The surface that the nanobody covered lay along the edge of a β-strand and the flank of a neighbouring helix in outer membrane porin F from Candidatus Venteria ishoeyi. Such an edge offers backbone hydrogen bonds to a partner strand, whose side chains then meet a different environment on each face. All structures and outcomes here were computed rather than measured, with each mutation's effect inferred from how a predictive model rated the interface.

Target sequence: MKLDELANVFTKYPENIITLEGHTDSDGSDAYNQKLSEQRAAAIERYLRHKNLNIARLTSVGYGESHPIASNATASGKAQNRRVEIKISVDPKRVPQTGVPQGTPYN

Starting nanobody: QVQLQESGGGLVQAGGSLRLSCAASGSSLSLYDVDWDRQAPGKQRELVATIKRDGSTNYADSVKGRFTISRDNAKNTVYLQMNSLKPEDTAVYYCNASINFLPGLNINYWGQGTQVTVSS

Residues are numbered sequentially along each chain, without an antibody numbering scheme. At the start, the nanobody's CDR3 and the adjoining Trp110 paired with the backbone of target Val84, Ile86 and Ile88. On one face, binder side chains met those hydrophobic residues and the target helix bearing Lys2 and Leu6. On the other, they met the target's charged Glu85 and Lys87. Each mutant was compared with the template, the best nanobody so far.

The first mutant combined S98T, N100Q and F101Y in CDR3. Ser98 and Asn100 had no stable contact with the target, while Phe101 rested against its Lys2 and Leu6. The model suggested that this mutant may well bind more tightly, and it became the template. Tyr101 kept the ring's contacts and added a hydrogen bond to the backbone of target Lys2, and the pose shifted, bringing binder Ile107 against target Ile88. The new hydroxyl plausibly helped, although its share could not be separated from those of the other two mutations.

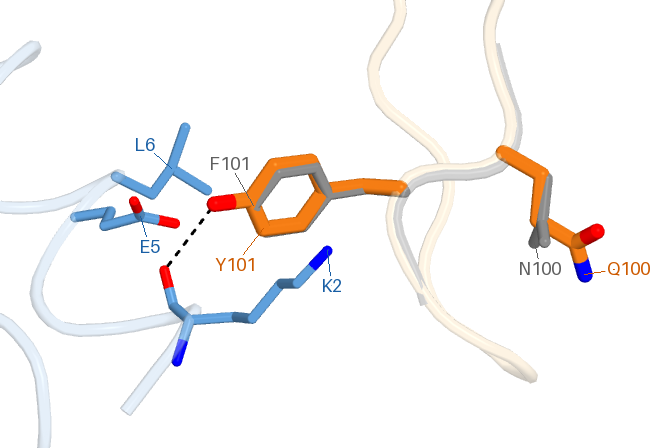
F101Y and N100Q are shown with old side chains in gray, new ones in orange, and target Lys2, Glu5 and Leu6 in blue. These views use one predicted model apiece and draw its polar contacts as dashes; some don't hold up in repeat predictions, and the text doesn't count them.

N108L replaced a CDR3 asparagine that hydrogen-bonded to target Glu85, touched Lys87 and paired with the backbone of Ile86 and Ile88. The mutation made predicted binding weaker. Leu108 kept the pairing and the Lys87 contact, but the pose shifted and both it and binder Asn106 lacked a bond to Glu85. A bulky nonpolar group probably suited this charged face poorly.

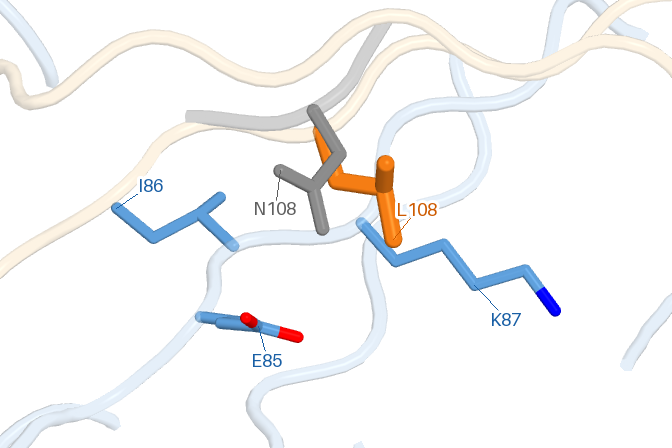
N108L is shown beside target Glu85, Ile86 and Lys87.

I107L altered a side chain on the opposite face, where Ile107 lay against target Leu6, Ile86 and Ile88. Computed affinity rose, and Leu107 was carried forward. It touched the same three residues, while binder Asn108 lost its side-chain contacts with target Glu85 and Lys87, so the contacts did not explain the gain. Leucine branches farther from the backbone than isoleucine and may simply have fitted better.

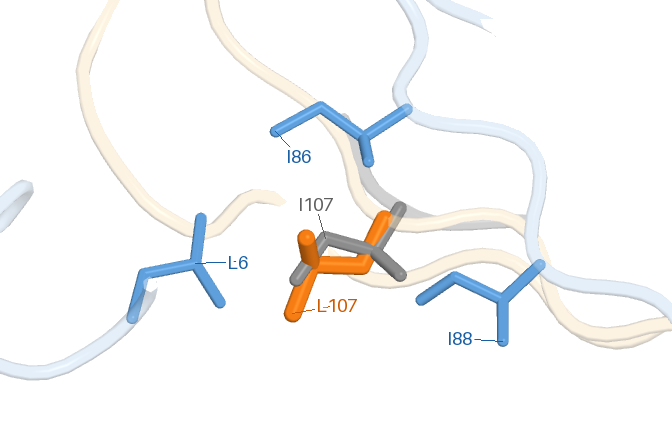
I107L is shown with target Leu6, Ile86 and Ile88.

S28L, D33N and D35Y in CDR1 came together with N108S. None of the three CDR1 residues had held a contact with the target, and Asn108 now made only its backbone bonds. This mutant was expected to bind more tightly, and all four mutations entered the template. Tyr35 reached target Ile69, Ser108 preserved the pairing, and in the shifted pose framework Arg45 formed a salt bridge with target Glu21. Broadening the interface beyond CDR3 may have helped, but no single mutation could be credited.

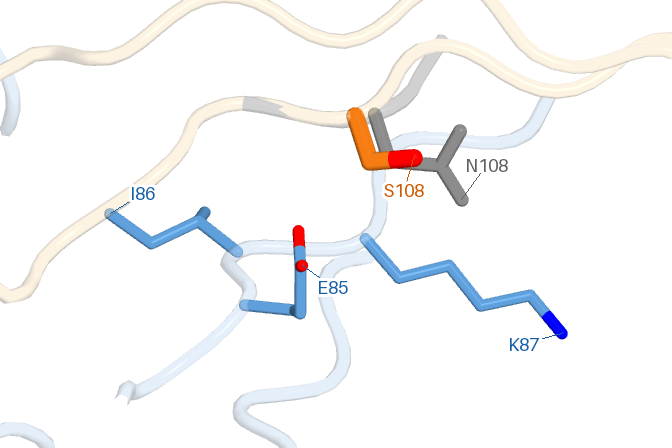
N108S is shown beside target Glu85, Ile86 and Lys87.

The next mutant carried K52V, Y101R, N106F and L107T. In the template, Lys52 of CDR2 hydrogen-bonded to target Gln80, Tyr101 held the helix, Asn106 bonded to Glu85, and Leu107 touched Leu6 and Ile86. Together the mutations made modelled binding weaker. Val52 and Arg101 had no lasting contacts, and Thr107 touched only target Ile88. Phe106 spread over target Ile69, Gln80, Arg83 and Glu85, and binder Ser108 picked up a bond to Glu85, but these gains apparently did not offset losses that included the grip on the helix.

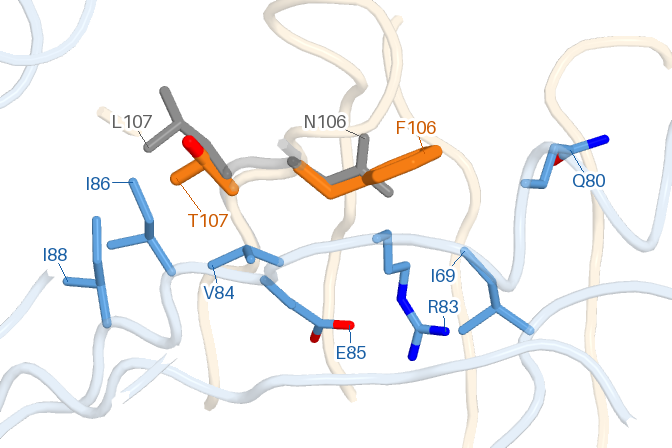
N106F and L107T are shown among target Ile69, Gln80, Arg83, Glu85, Ile86 and Ile88.

L105I changed the CDR3 leucine that sat against target Val84 and Ile86. Predicted affinity stayed about level, and the template was kept. Ile105 traded Val84 for target Ile44 while retaining Ile86, and binder Leu102 gained a contact with target Leu3. This hydrophobic patch seemed to accept either isomer.

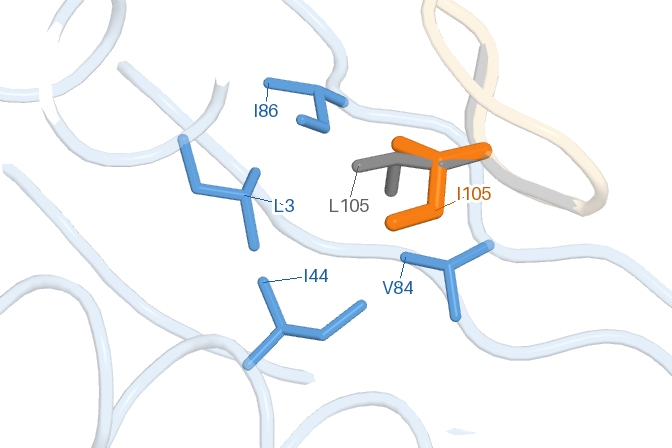
L105I is shown with target Leu3, Ile44, Val84 and Ile86.

L102M replaced a CDR3 leucine whose only partner was target Lys2. Taken alone, it gave a nanobody that may well bind as tightly as the template, according to the model, and it was not adopted. Met102 settled on no target residue, while binder Tyr101 gained a backbone hydrogen bond to Lys2. The leucine's contact was probably of modest value.

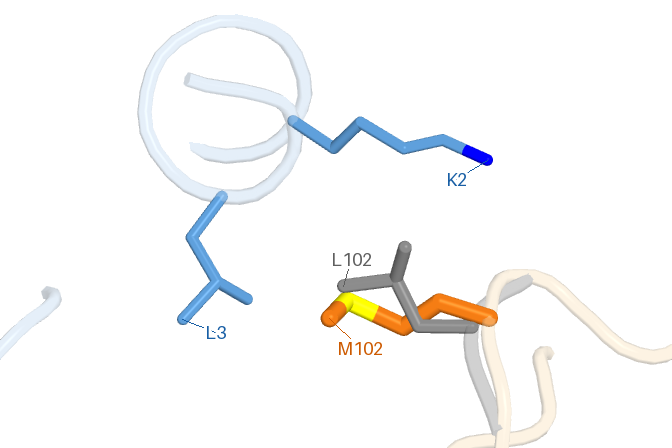
L102M is shown near target Lys2 and Leu3.

L105E, L107Y and S108G changed both leucines on the hydrophobic face, which covered target Val84, Ile86 and Leu6, along with a serine that paired with the target strand. They made predicted binding far weaker. The model could not place this mutant reliably, so its contacts were unknown. A charge on a nonpolar patch, a large ring in a leucine's place and a flexible glycine within a strand were all plausible liabilities.

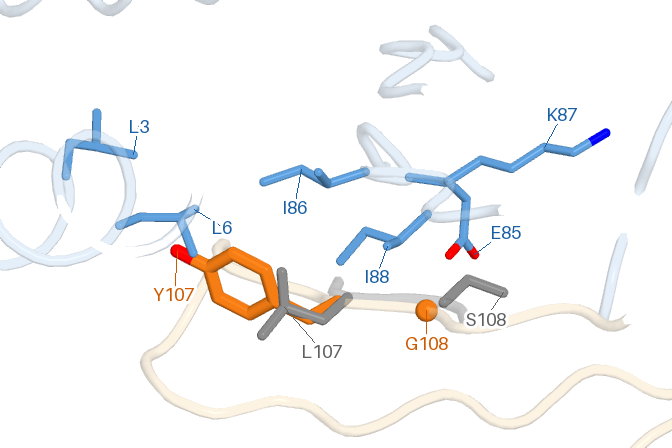
L107Y and S108G are overlaid on the template's pose, with target Leu6, Glu85, Ile86, Lys87 and Ile88.

G26N, L102E, N106H and S108L were tested together. Gly26 in CDR1 had no regular partner, Leu102 touched target Lys2, and Asn106 and Ser108 paired with the strand, the asparagine also bonding to Glu85. Computed affinity fell sharply, and no dependable pose emerged. Leucine at 108 had already fared poorly on an earlier template and may have contributed, as may the removal of Asn106.

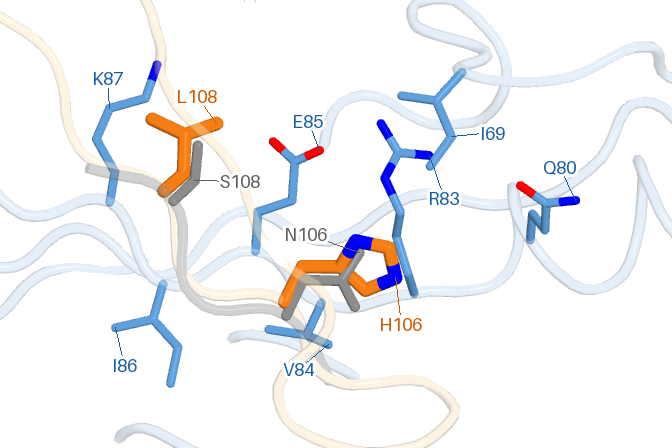
N106H and S108L are shown near target Arg83, Val84, Glu85, Ile86 and Lys87.

L105S put a small polar residue in place of the leucine covering target Val84 and Ile86. On its own, it was predicted to make the nanobody bind much less tightly. Ser105 reached only Val84, and binder Leu107 lost its contact with target Leu6. Since isoleucine had been tolerated, the position appeared to need enough nonpolar bulk to fill the patch and perhaps to support its neighbour.

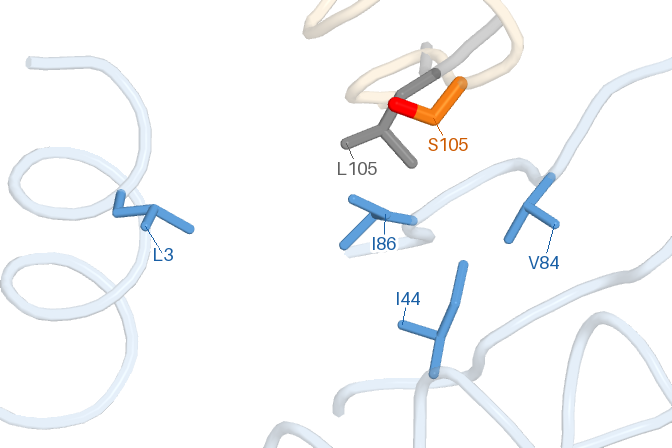
L105S is shown with target Leu3, Ile44, Val84 and Ile86.

Another mutant joined K52Y, Y101H, S108A and Y109N. Lys52 had bonded to target Gln80, Tyr101 had held Lys2 and Leu6, Ser108 had paired with the strand, and Tyr109 had lain against Ile88. The set made modelled binding much weaker. In a shifted pose, Tyr52 found target Ile69 and Ala70 and Ala108 touched Lys87, but His101 only grazed Glu5 and Asn109 scarcely reached Ile88. Binder Asn106 also lost its bond to Glu85. Giving up both original tyrosines likely left the hydrophobic face poorly covered.

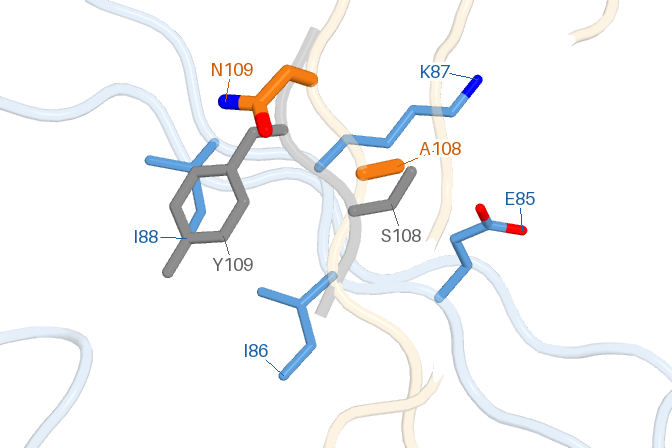
S108A and Y109N are shown beside target Glu85, Ile86, Lys87 and Ile88.

N106D swapped an amide for a carboxylate where Asn106 hydrogen-bonded to target Glu85 and paired with the backbone of Val84 and Ile86. Predicted affinity fell steeply. Asp106 sat close to the like-charged Glu85, and its backbone bonds moved along the target strand to Ile86 and Ile88. Binder Gln1 also left target Tyr13. Because the two side chains are nearly the same shape, charge repulsion and the loss of a hydrogen-bond donor were the likely causes of the slip.

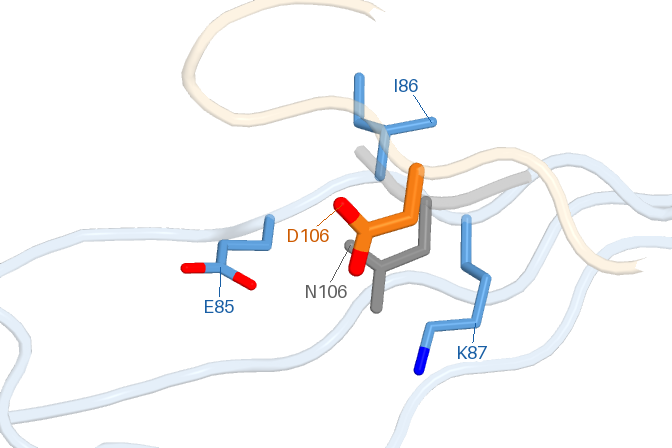
N106D is shown with the template overlaid on the mutant's pose, beside target Glu85, Ile86 and Lys87.

L102I, S108T and Y109K altered the residues that touched target Lys2, paired with the strand and covered Ile88, respectively. This mutant was expected to bind far less tightly. Ile102 had no persistent contact, but Thr108 kept the pairing and Lys109 still touched Ile88. The contacts did little to explain so large a drop, though a flexible, charged lysine may be a poor substitute for a ring on a nonpolar surface.

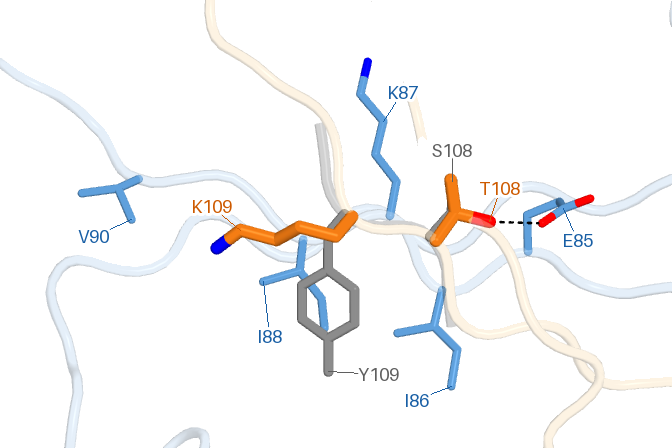
S108T and Y109K are shown with target Glu85, Ile86, Lys87, Ile88 and Val90.

G26R, Y35K and L107A replaced a glycine with no steady partner, the tyrosine on target Ile69, and the leucine on Leu6 and Ile86. They made computed binding far weaker, and the complex could not be modelled with confidence. Stripping nonpolar surface from two separate contact points was a plausible cause, although an effect of Arg26 could not be excluded.

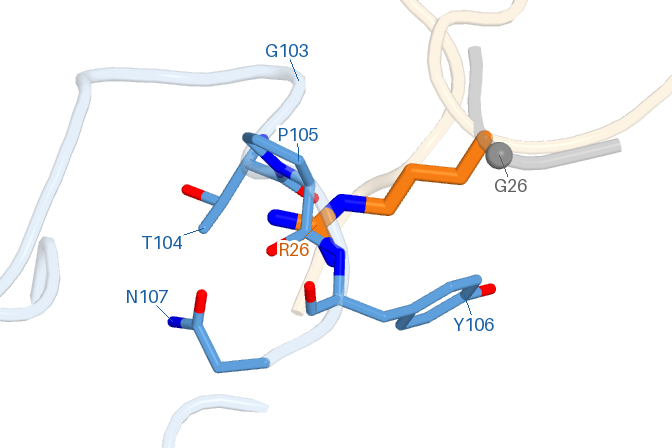
G26R is overlaid on the template's pose, near target Gly103, Thr104, Pro105, Tyr106 and Asn107.

L105F, S108T and Y109F were combined at positions that had covered target Val84 and Ile86, paired with the strand and touched Ile88. Modelled affinity dropped a long way. Yet Phe105 touched target Leu3, Leu6 and Ile44 as well as the old partners, Thr108 added Glu85 and Lys87, and Phe109 added Tyr13. Meanwhile binder Tyr101 moved from target Lys2 toward Glu5 and Val9, and Leu107 exchanged Leu6 for Ile88. The larger ring at 105 may have displaced its neighbours, but Thr108, shared with an earlier mutant that fared as poorly, was also a suspect.

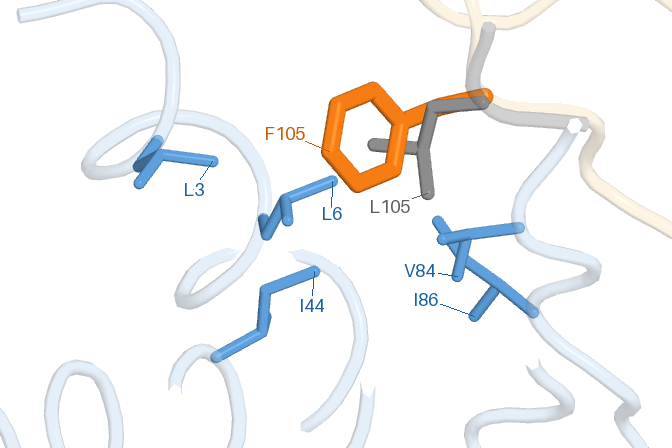
L105F is shown among target Leu3, Leu6, Ile44, Val84 and Ile86.

L102K, L107I, S108E and Y109H changed the residues touching target Lys2, covering Leu6 and Ile86, pairing with the strand and resting on Ile88. The prediction was for much looser binding. Lys102 found no stable partner, Ile107 traded Leu6 for Ile88, His109 hardly reached Ile88, and Glu108 lay near the like-charged target Glu85. The pose shifted, separating binder Tyr35 from target Ile69 and binder Arg45 from target Glu21. Repulsion like that inferred for Asp106 may have been one of several causes.

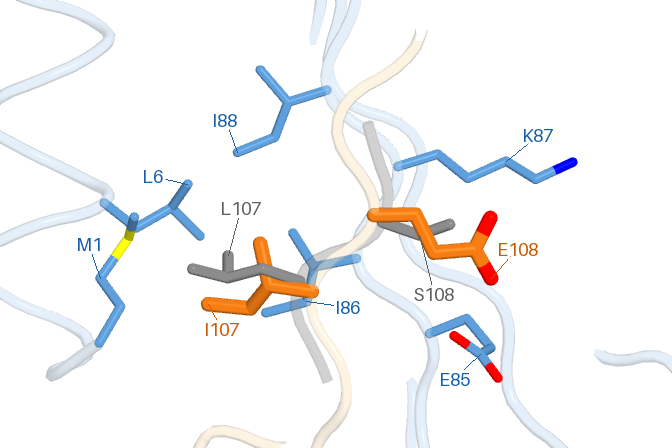
S108E and L107I are shown with target Leu6, Glu85, Ile86, Lys87 and Ile88.

L102F, L105S and L107I replaced three CDR3 leucines that together touched target Lys2, Leu6, Val84 and Ile86. They made predicted binding far weaker. Phe102 met target Leu3 and binder Tyr101 bonded to the backbone of Leu6, but Ser105 only brushed Val84 and Ile86, and Ile107 kept just Ile86. L105S had caused a large drop alone and was probably sufficient here.

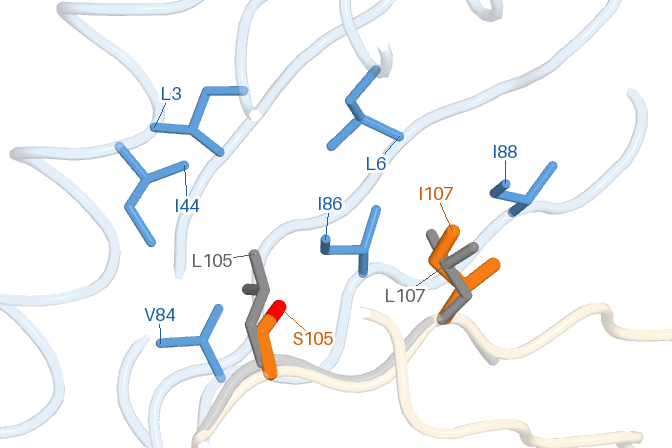
L107I and L105S are shown with target Leu3, Leu6, Ile44, Val84, Ile86 and Ile88.

The best design was therefore the fourth mutant, carrying S28L, D33N, D35Y, S98T, N100Q, F101Y, I107L and N108S. Its interface was modelled with confidence, and its predicted binding was far stronger than that of the starting nanobody.

Final nanobody: QVQLQESGGGLVQAGGSLRLSCAASGSLLSLYNVYWDRQAPGKQRELVATIKRDGSTNYADSVKGRFTISRDNAKNTVYLQMNSLKPEDTAVYYCNATIQYLPGLNLSYWGQGTQVTVSS

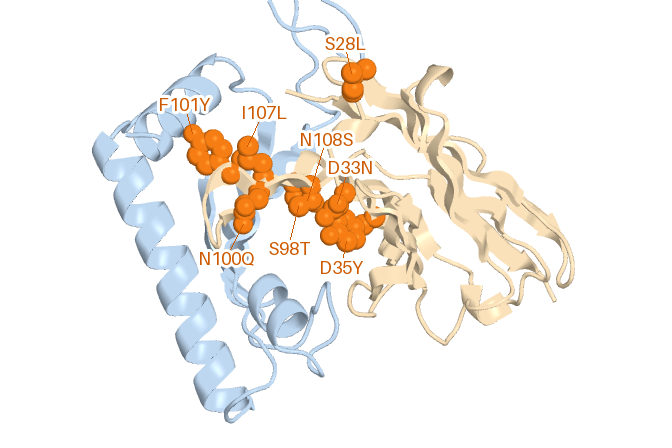
The final complex is shown with the target in pale blue, the binder in pale orange, and side chains that differ from the start as orange spheres.

Overall, the predictions favored a binder whose residues 104 to 110 paired with the backbone of target Val84, Ile86 and Ile88, with side chains matched to each face. On the hydrophobic face, they favored leucine or isoleucine at binder position 105 and leucine at 107. Tyrosines at 101 and 109 covered the target helix and Ile88, though these were only ever changed alongside other residues. On the charged face, the predictions favored a neutral hydrogen-bond donor, asparagine, at 106 and a small polar residue such as serine at 108. Binder Tyr35, Arg45 and Lys52 added contacts with target Ile69, Glu21 and Gln80 whose separate value was untested, while position 102 tolerated methionine. The changes to avoid were a small polar residue at 105, leucine at 108 and negative charge beside target Glu85, and extra contacts were no guarantee of better predicted binding.